The target was ribosome maturation factor RimM from Mesoplasma florum.

Target sequence: MENKNLLSIGKIVNTFGIKGAVKIALEKSIEVNDINGIKLLFIENTNNVIIPKQVESISMQKSHLVVYFKEHNHINEVEIFKGKKVKYLNDNDAFSIFYDLTYYSVVYNKQNGKVIETMFNGNHDLVKVLLENEEKAFWVPLVDVYTNNIDDESRIITLKNIEGLK

Starting binder: SKNYTKEERKKKIKTARKVLDEFIEQLRKQNLKFEIAGKVLTPKEVENMPVEKALQQGASPDEVILKMSKVLFQ

In silico complex, binder last:
Amino acid sequence: MENKNLLSIGKIVNTFGIKGAVKIALEKSIEVNDINGIKLLFIENTNNVIIPKQVESISMQKSHLVVYFKEHNHINEVEIFKGKKVKYLNDNDAFSIFYDLTYYSVVYNKQNGKVIETMFNGNHDLVKVLLENEEKAFWVPLVDVYTNNIDDESRIITLKNIEGLK
Amino acid sequence: SKNYTKEERKKKIKTARKVLDEFIEQLRKQNLKFEIAGKVLTPKEVENMPVEKALQQGASPDEVILKMSKVLFQ
């Protein structure tokens, strides 16, 4: 069972039209699935305060969301929201998050390291790992024989059996 | 049909309550306050709001969050 999370989906970058829609630039980590069921968004005001806004209509234009709010019907009412972050209580139907592995650390035995590059070879994801105190990075396929754990919250990959990959 | 059995209605209320609890938990985790009806609420204040009437009326989780304004002004 999936718990909902209050997901930062993007930022209001401009108004759209005299009737007071807003354009939202999505975060790079966000994949849009189905936005048609979205009825409520949260605008983050100053000092970590969020304000609920009811969605009148929402559509996707290229990489931006265009949203009309039920509470607003003129551009003058929404100008103040430019620059504000937008959150959604996500149910995984509307948005998915892609985690960029190049921001991950690695741990192998007692050595720390980091992911410096990623690729997909047609069958598996691979990460290029640079271990602490080593000069050469090497590719590690992200498969069970080489990985104990991938922890997306701490952004740590725990590796095993990788000596032969060096 | 939009006519629900008593058991289906109880299940919907339980689901809406769960979503509200998750919303409150997210407010706490992210150190956020919630502004509605011109009032700024802490997560504890949101948790303590008496929303049972809206839940019993079959409100969706989103509708419960929005209808907190009715509780504030009663």

All structures and effects on binding described here were computed, and none was measured in an experiment.

## Mutant 1

The binder edits were V to Q at position 19, which had rested against target K4, and Q to E at 26, which had touched target N5 and hydrogen-bonded to the L6 backbone. Predicted binding was about the same, so the start remained the current lead. Binder E26 kept the glutamine's contacts, probably through its similar shape, while Q19 only grazed target K4 and L89.

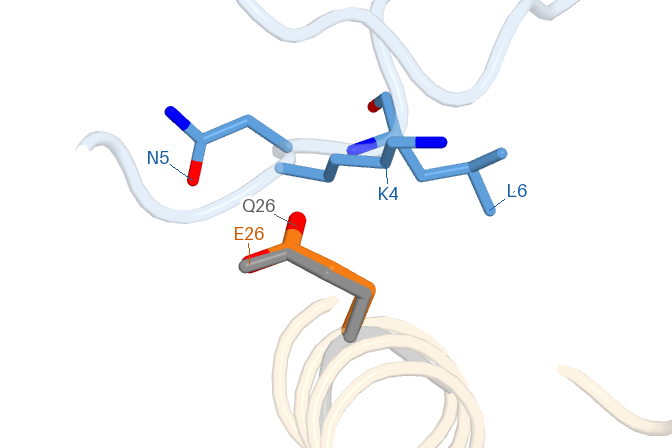
Q to E at position 26 with target K4, N5 and L6, showing the old side chain in gray, the new in orange and target residues in blue. Only one of the repeated predictions is pictured each time, with dashes for its possible hydrogen bonds; only those that persist from model to model count as bonds in the text.

## Mutant 2

Q to I at position 26 came with L to F at 32 and E to I at 35. Binder L32, in a loop, had contacted target N48, I50 and K87, while E35 had paired backbones with target I50 and touched I51. The edits were predicted to weaken binding greatly. No reliable complex emerged, leaving no contacts to explain why.

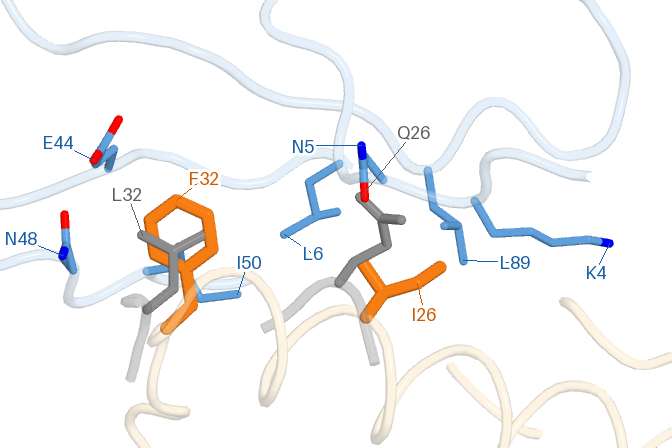
L to F at position 32 and Q to I at 26, with target N5, L6, N48 and I50.

## Mutant 3

This mutant combined Q to L at position 26, Q to M at 30 and L to H at 32. Binder Q30 had hydrogen-bonded to target K87 and the L6 backbone. By the model, it was far less likely to bind. Its placement was uncertain, but the new side chains at 26 and 30 could not have supplied the glutamines' hydrogen bonds, which may have mattered.

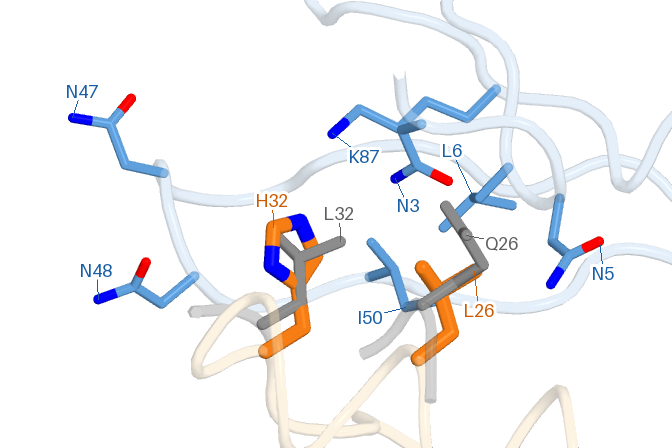
L to H at position 32 and Q to L at 26, with target L6, N48, I50 and K87.

## Mutant 4

The edits were K to Q at position 33, V to Y at 40 and D to F at 62. The old residues had respectively paired backbones with target N48 and I50, touched V49 and touched L40. The set was predicted to be very harmful. Binder F62 reached target L40, F42 and L89, but binder F23 lost target L89 and binder Q26 lost its hydrogen bond, suggesting that added bulk disturbed helix 1.

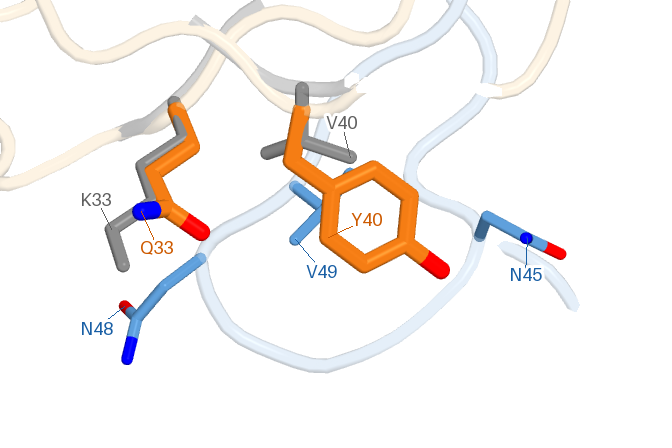
K to Q at position 33 and V to Y at 40, with target N48 and V49.

## Mutant 5

N to T at position 31, which had brushed target N48, accompanied K to F at 33 in the paired strand. Predicted binding weakened. Binder F33 preserved the pairing and added contact with target V49, but binder Q26 lost its bond to target L6, one of several losses that may have outweighed the gains.

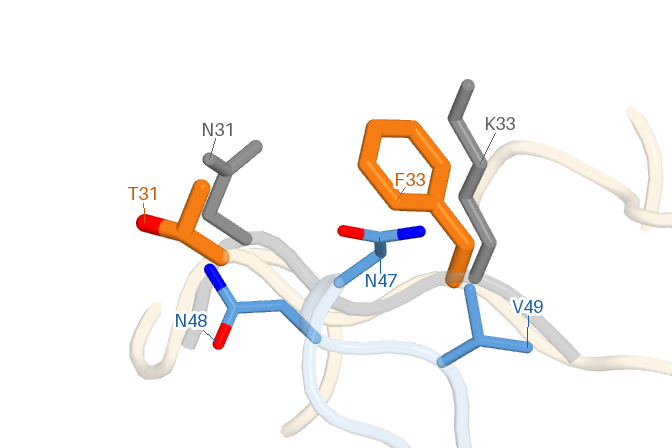
K to F at position 33 and N to T at 31, with target N47, N48 and V49.

## Mutant 6

V to D at position 19, beside target K4, was joined by L to Y at 66, which had lain against target L40 and Q54. This mutant was less likely to bind, by the model. Binder D19 formed a salt bridge with target K4, and binder Y66 hydrogen-bonded to target E71. These apparently favorable contacts did not explain the result.

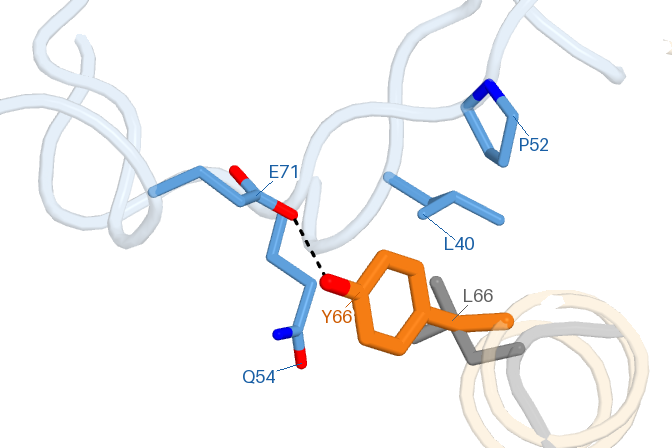
L to Y at position 66, with target L40, P52, Q54 and E71.

## Mutant 7

The edits were V to Q at position 19, next to target K4, and P to F at 61, a helix 4 site without lasting target contact. They were predicted to strengthen binding, and the mutant became the current lead. Binder F61 settled against target F42 and L89, while binder Q19 touched target L89 and hydrogen-bonded to D91. Covering hydrophobic side chains with an aromatic ring plausibly helped, though neither edit was tested alone.

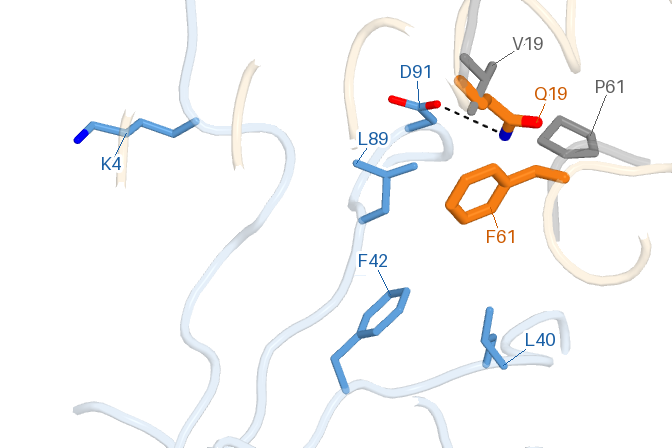
V to Q at position 19 and P to F at 61, with target K4, F42, L89 and D91.

## Mutant 8

Q to E at position 26, N to G at 31 and L to A at 66 replaced residues lying by target L6, N48 and Q54, respectively. The combination was predicted to be helpful and became the current lead. Binder E26 added contacts with target K4 and N5, including a bond to the N5 backbone, and binder F61 reached target L40. The acid may have suited the nearby lysine, or the smaller residues may have eased the fit; E26 had brought no gain in mutant 1.

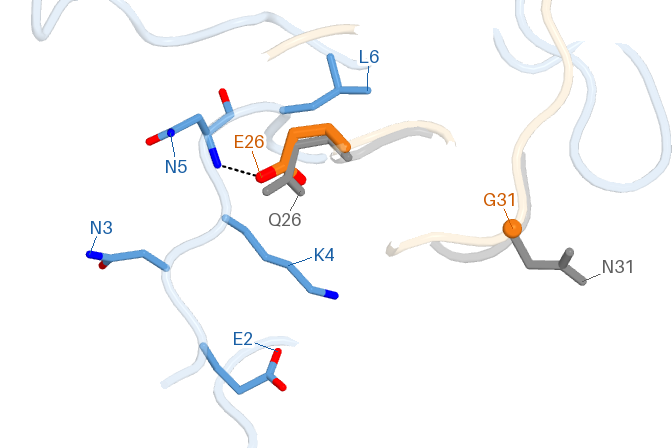
Q to E at position 26 and N to G at 31, with target K4, N5 and L6.

## Mutant 9

This mutant carried F to I at position 34, I to L at 36 and K to F at 67. In binder strand 1, F34 had covered target F42, I50 and P52, and I36 had met target P52; binder K67 had no stable partner. It was slightly more likely to bind, by the model, and became the current lead. Binder I34 kept target I50 and P52, binder L36 kept P52, and F67 stayed unengaged, so the contacts offered no clear cause.

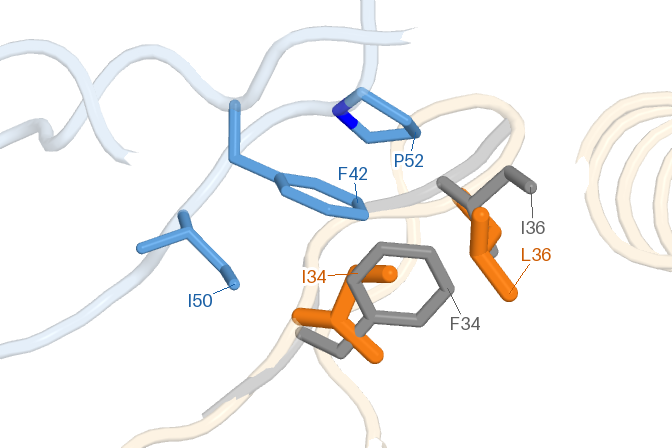
F to I at position 34 and I to L at 36, with target F42, I50 and P52.

## Mutant 10

The edits were G to N at position 31, I to Y at 34 and V to W at 40, sites near target N48, I50 and V49, respectively. Modelled binding fell sharply. Binder Y34 added target F42 and binder W40 added target N47, but binder Q19 and L36 lost target D91 and P52. The large rings may have shifted the binder.

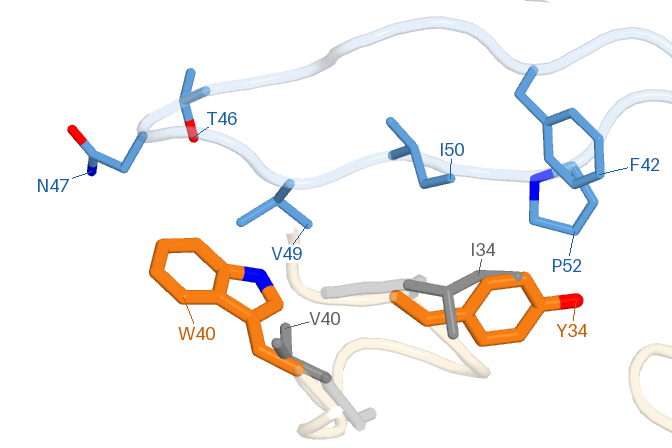
I to Y at position 34 and V to W at 40, with target F42, N47, V49 and P52.

## Mutant 11

Q to R at position 19 came with K to S at 33 and D to K at 62. Binder Q19 had bonded to target D91, and binder D62 had contacted target K39, L40 and Q54. The edits were predicted to be harmless but no help, and the current lead stayed. Binder R19 formed a salt bridge with D91, perhaps offset by binder K62 approaching the like-charged target K70. Binder S33 maintained the backbone pairing.

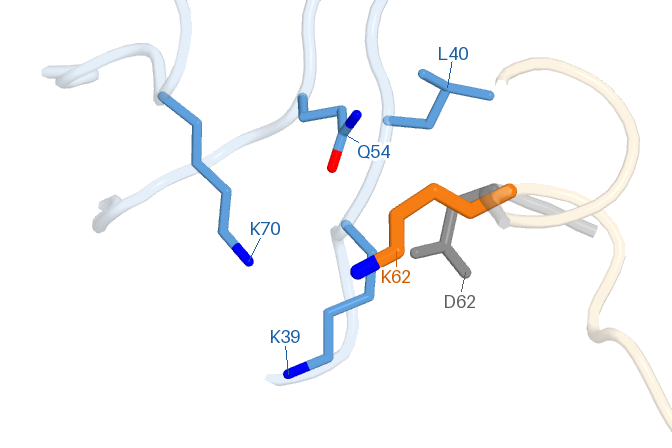
D to K at position 62, with target K39, L40, Q54 and K70.

## Mutant 12

K to V at position 33 and E to V at 35 altered the residues paired with target N48 and I50, alongside A to T at 66, near target Q54. By the model, binding became much less likely. The binder could not be placed with confidence, so the cause remained unclear.

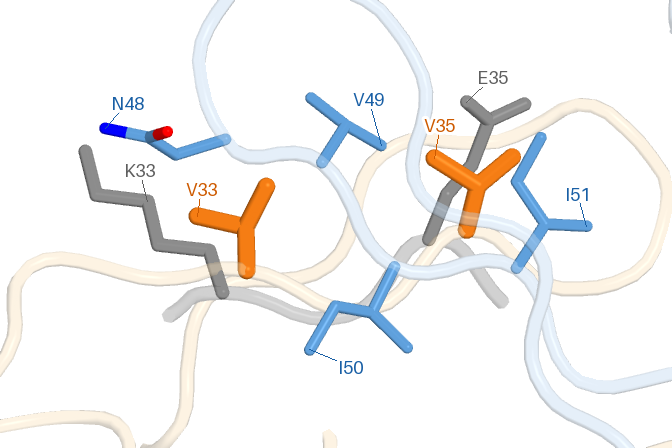
E to V at position 35 and K to V at 33, with target N48, V49, I50 and I51.

## Mutant 13

The edits were E to Y at position 26, L to A at 32 and D to E at 62. Binder E26 had touched target N5 and L6, and binder L32 had spanned target N48, I50 and K87. Together they were predicted to weaken binding severely. Binder A32 retained only N48, and binder F23 also lost target I50, suggesting a loosened hydrophobic cluster. Binder Y26 bonded to target K87, and E62 kept the aspartate's contacts.

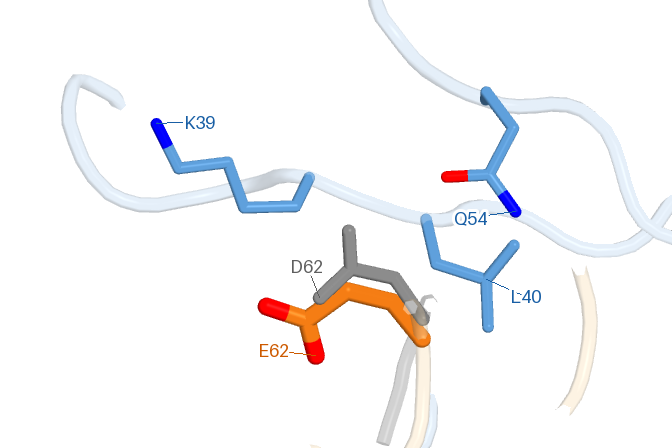
D to E at position 62, with target K39, L40 and Q54.

## Mutant 14

E to I at position 22 was combined with I to L at 34 and F to P at 61. Binder E22 had sat near the similarly acidic target D91, and binder F61 had covered target L40, F42 and L89. The predicted harm was large. Binder I22 met target N5 and binder L34 traded target I50 for F42, while P61 made no lasting contact. Losing the ring probably contributed.

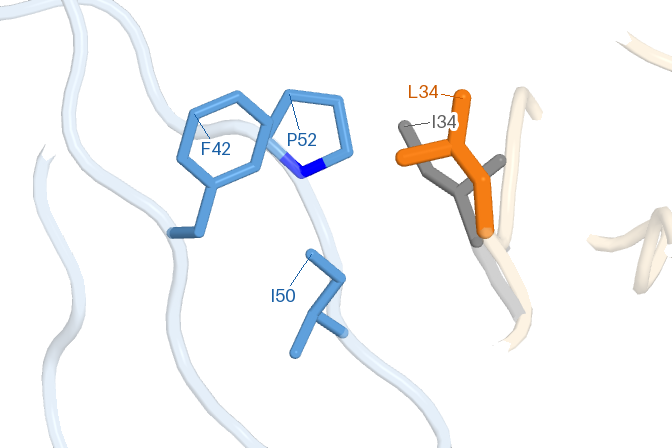
I to L at position 34, with target F42, I50 and P52.

## Mutant 15

E to N at position 26 and L to H at 32 replaced residues resting on target L6 and I50, respectively. The mutant was far less likely to bind, by the model. Binder N26 bonded to the target K4 backbone, and binder H32 to target N48 and K87, yet binder Q19 and F23 lost target D91 and L6. The new polar bonds apparently could not compensate.

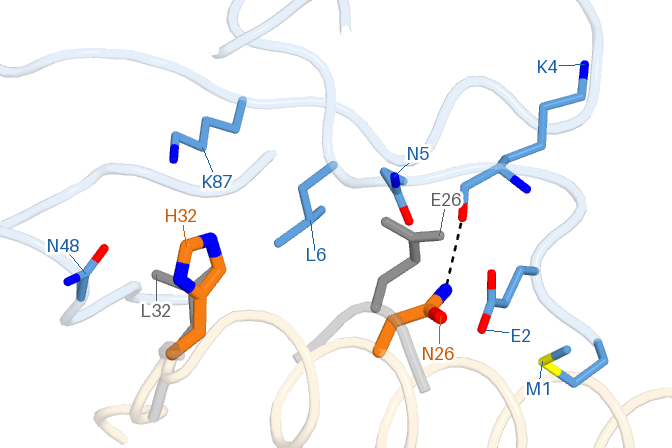
L to H at position 32 and E to N at 26, with target K4, L6, N48 and K87.

## Mutant 16

The edits were K to Y at position 33 in the paired strand, and F to K at 61 and D to I at 62, both previously against target L40. They were predicted to be strongly harmful. Binder K61 formed a salt bridge with target D91 but left L40 and F42, and binder Q19 lost D91. A charge seemed a poor substitute for aromatic packing.

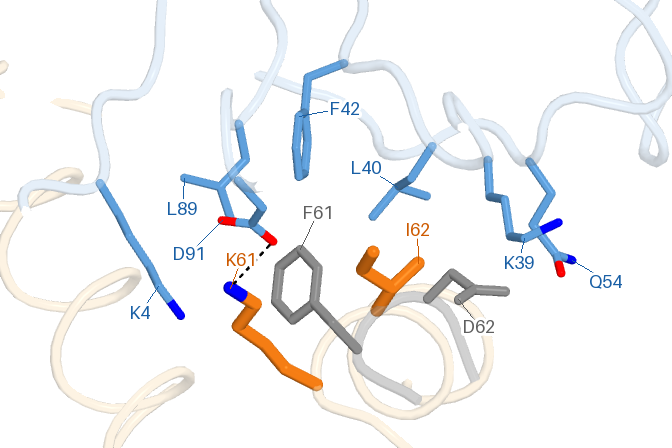
F to K at position 61 and D to I at 62, with target L40, F42, L89 and D91.

## What the predictions favored

The best design was mutant 9, which accumulated the edits of mutants 7, 8 and 9. Its interface was confidently modelled, and it was predicted to be far more likely to bind than the start.

Final binder: SKNYTKEERKKKIKTARKQLDEFIEELRKQGLKIELAGKVLTPKEVENMPVEKALQQGASFDEVIAFMSKVLFQ

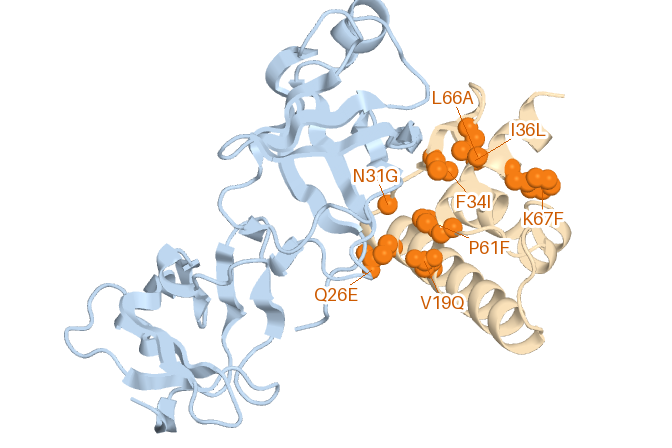
The whole final complex, with the target pale blue, the binder pale orange and side chains that differ from the start as orange spheres.

Because edits came in groups, preferences at single positions remained inferences. The predictions favored a binder strand whose backbone at 33 and 35 paired with target N48 and I50. Around it, hydrophobic binder residues F23, L27, L32, I34, L36, F61 and I65 covered target L6, L40, F42, I50, P52 and L89. Polar side chains suited the edge: Q or R at 19 for target D91, E or Q at 26 for target N5 and L6, and Q at 30 for target L6 and K87. Small residues fitted at 31 and 66.

The predictions disfavored mutants that replaced binder L32 or F61, put I or V at 35, or placed aromatic rings at 33 or 40. They favored preserving the strand pairing and hydrophobic cover over adding salt bridges or hydrogen bonds at their expense.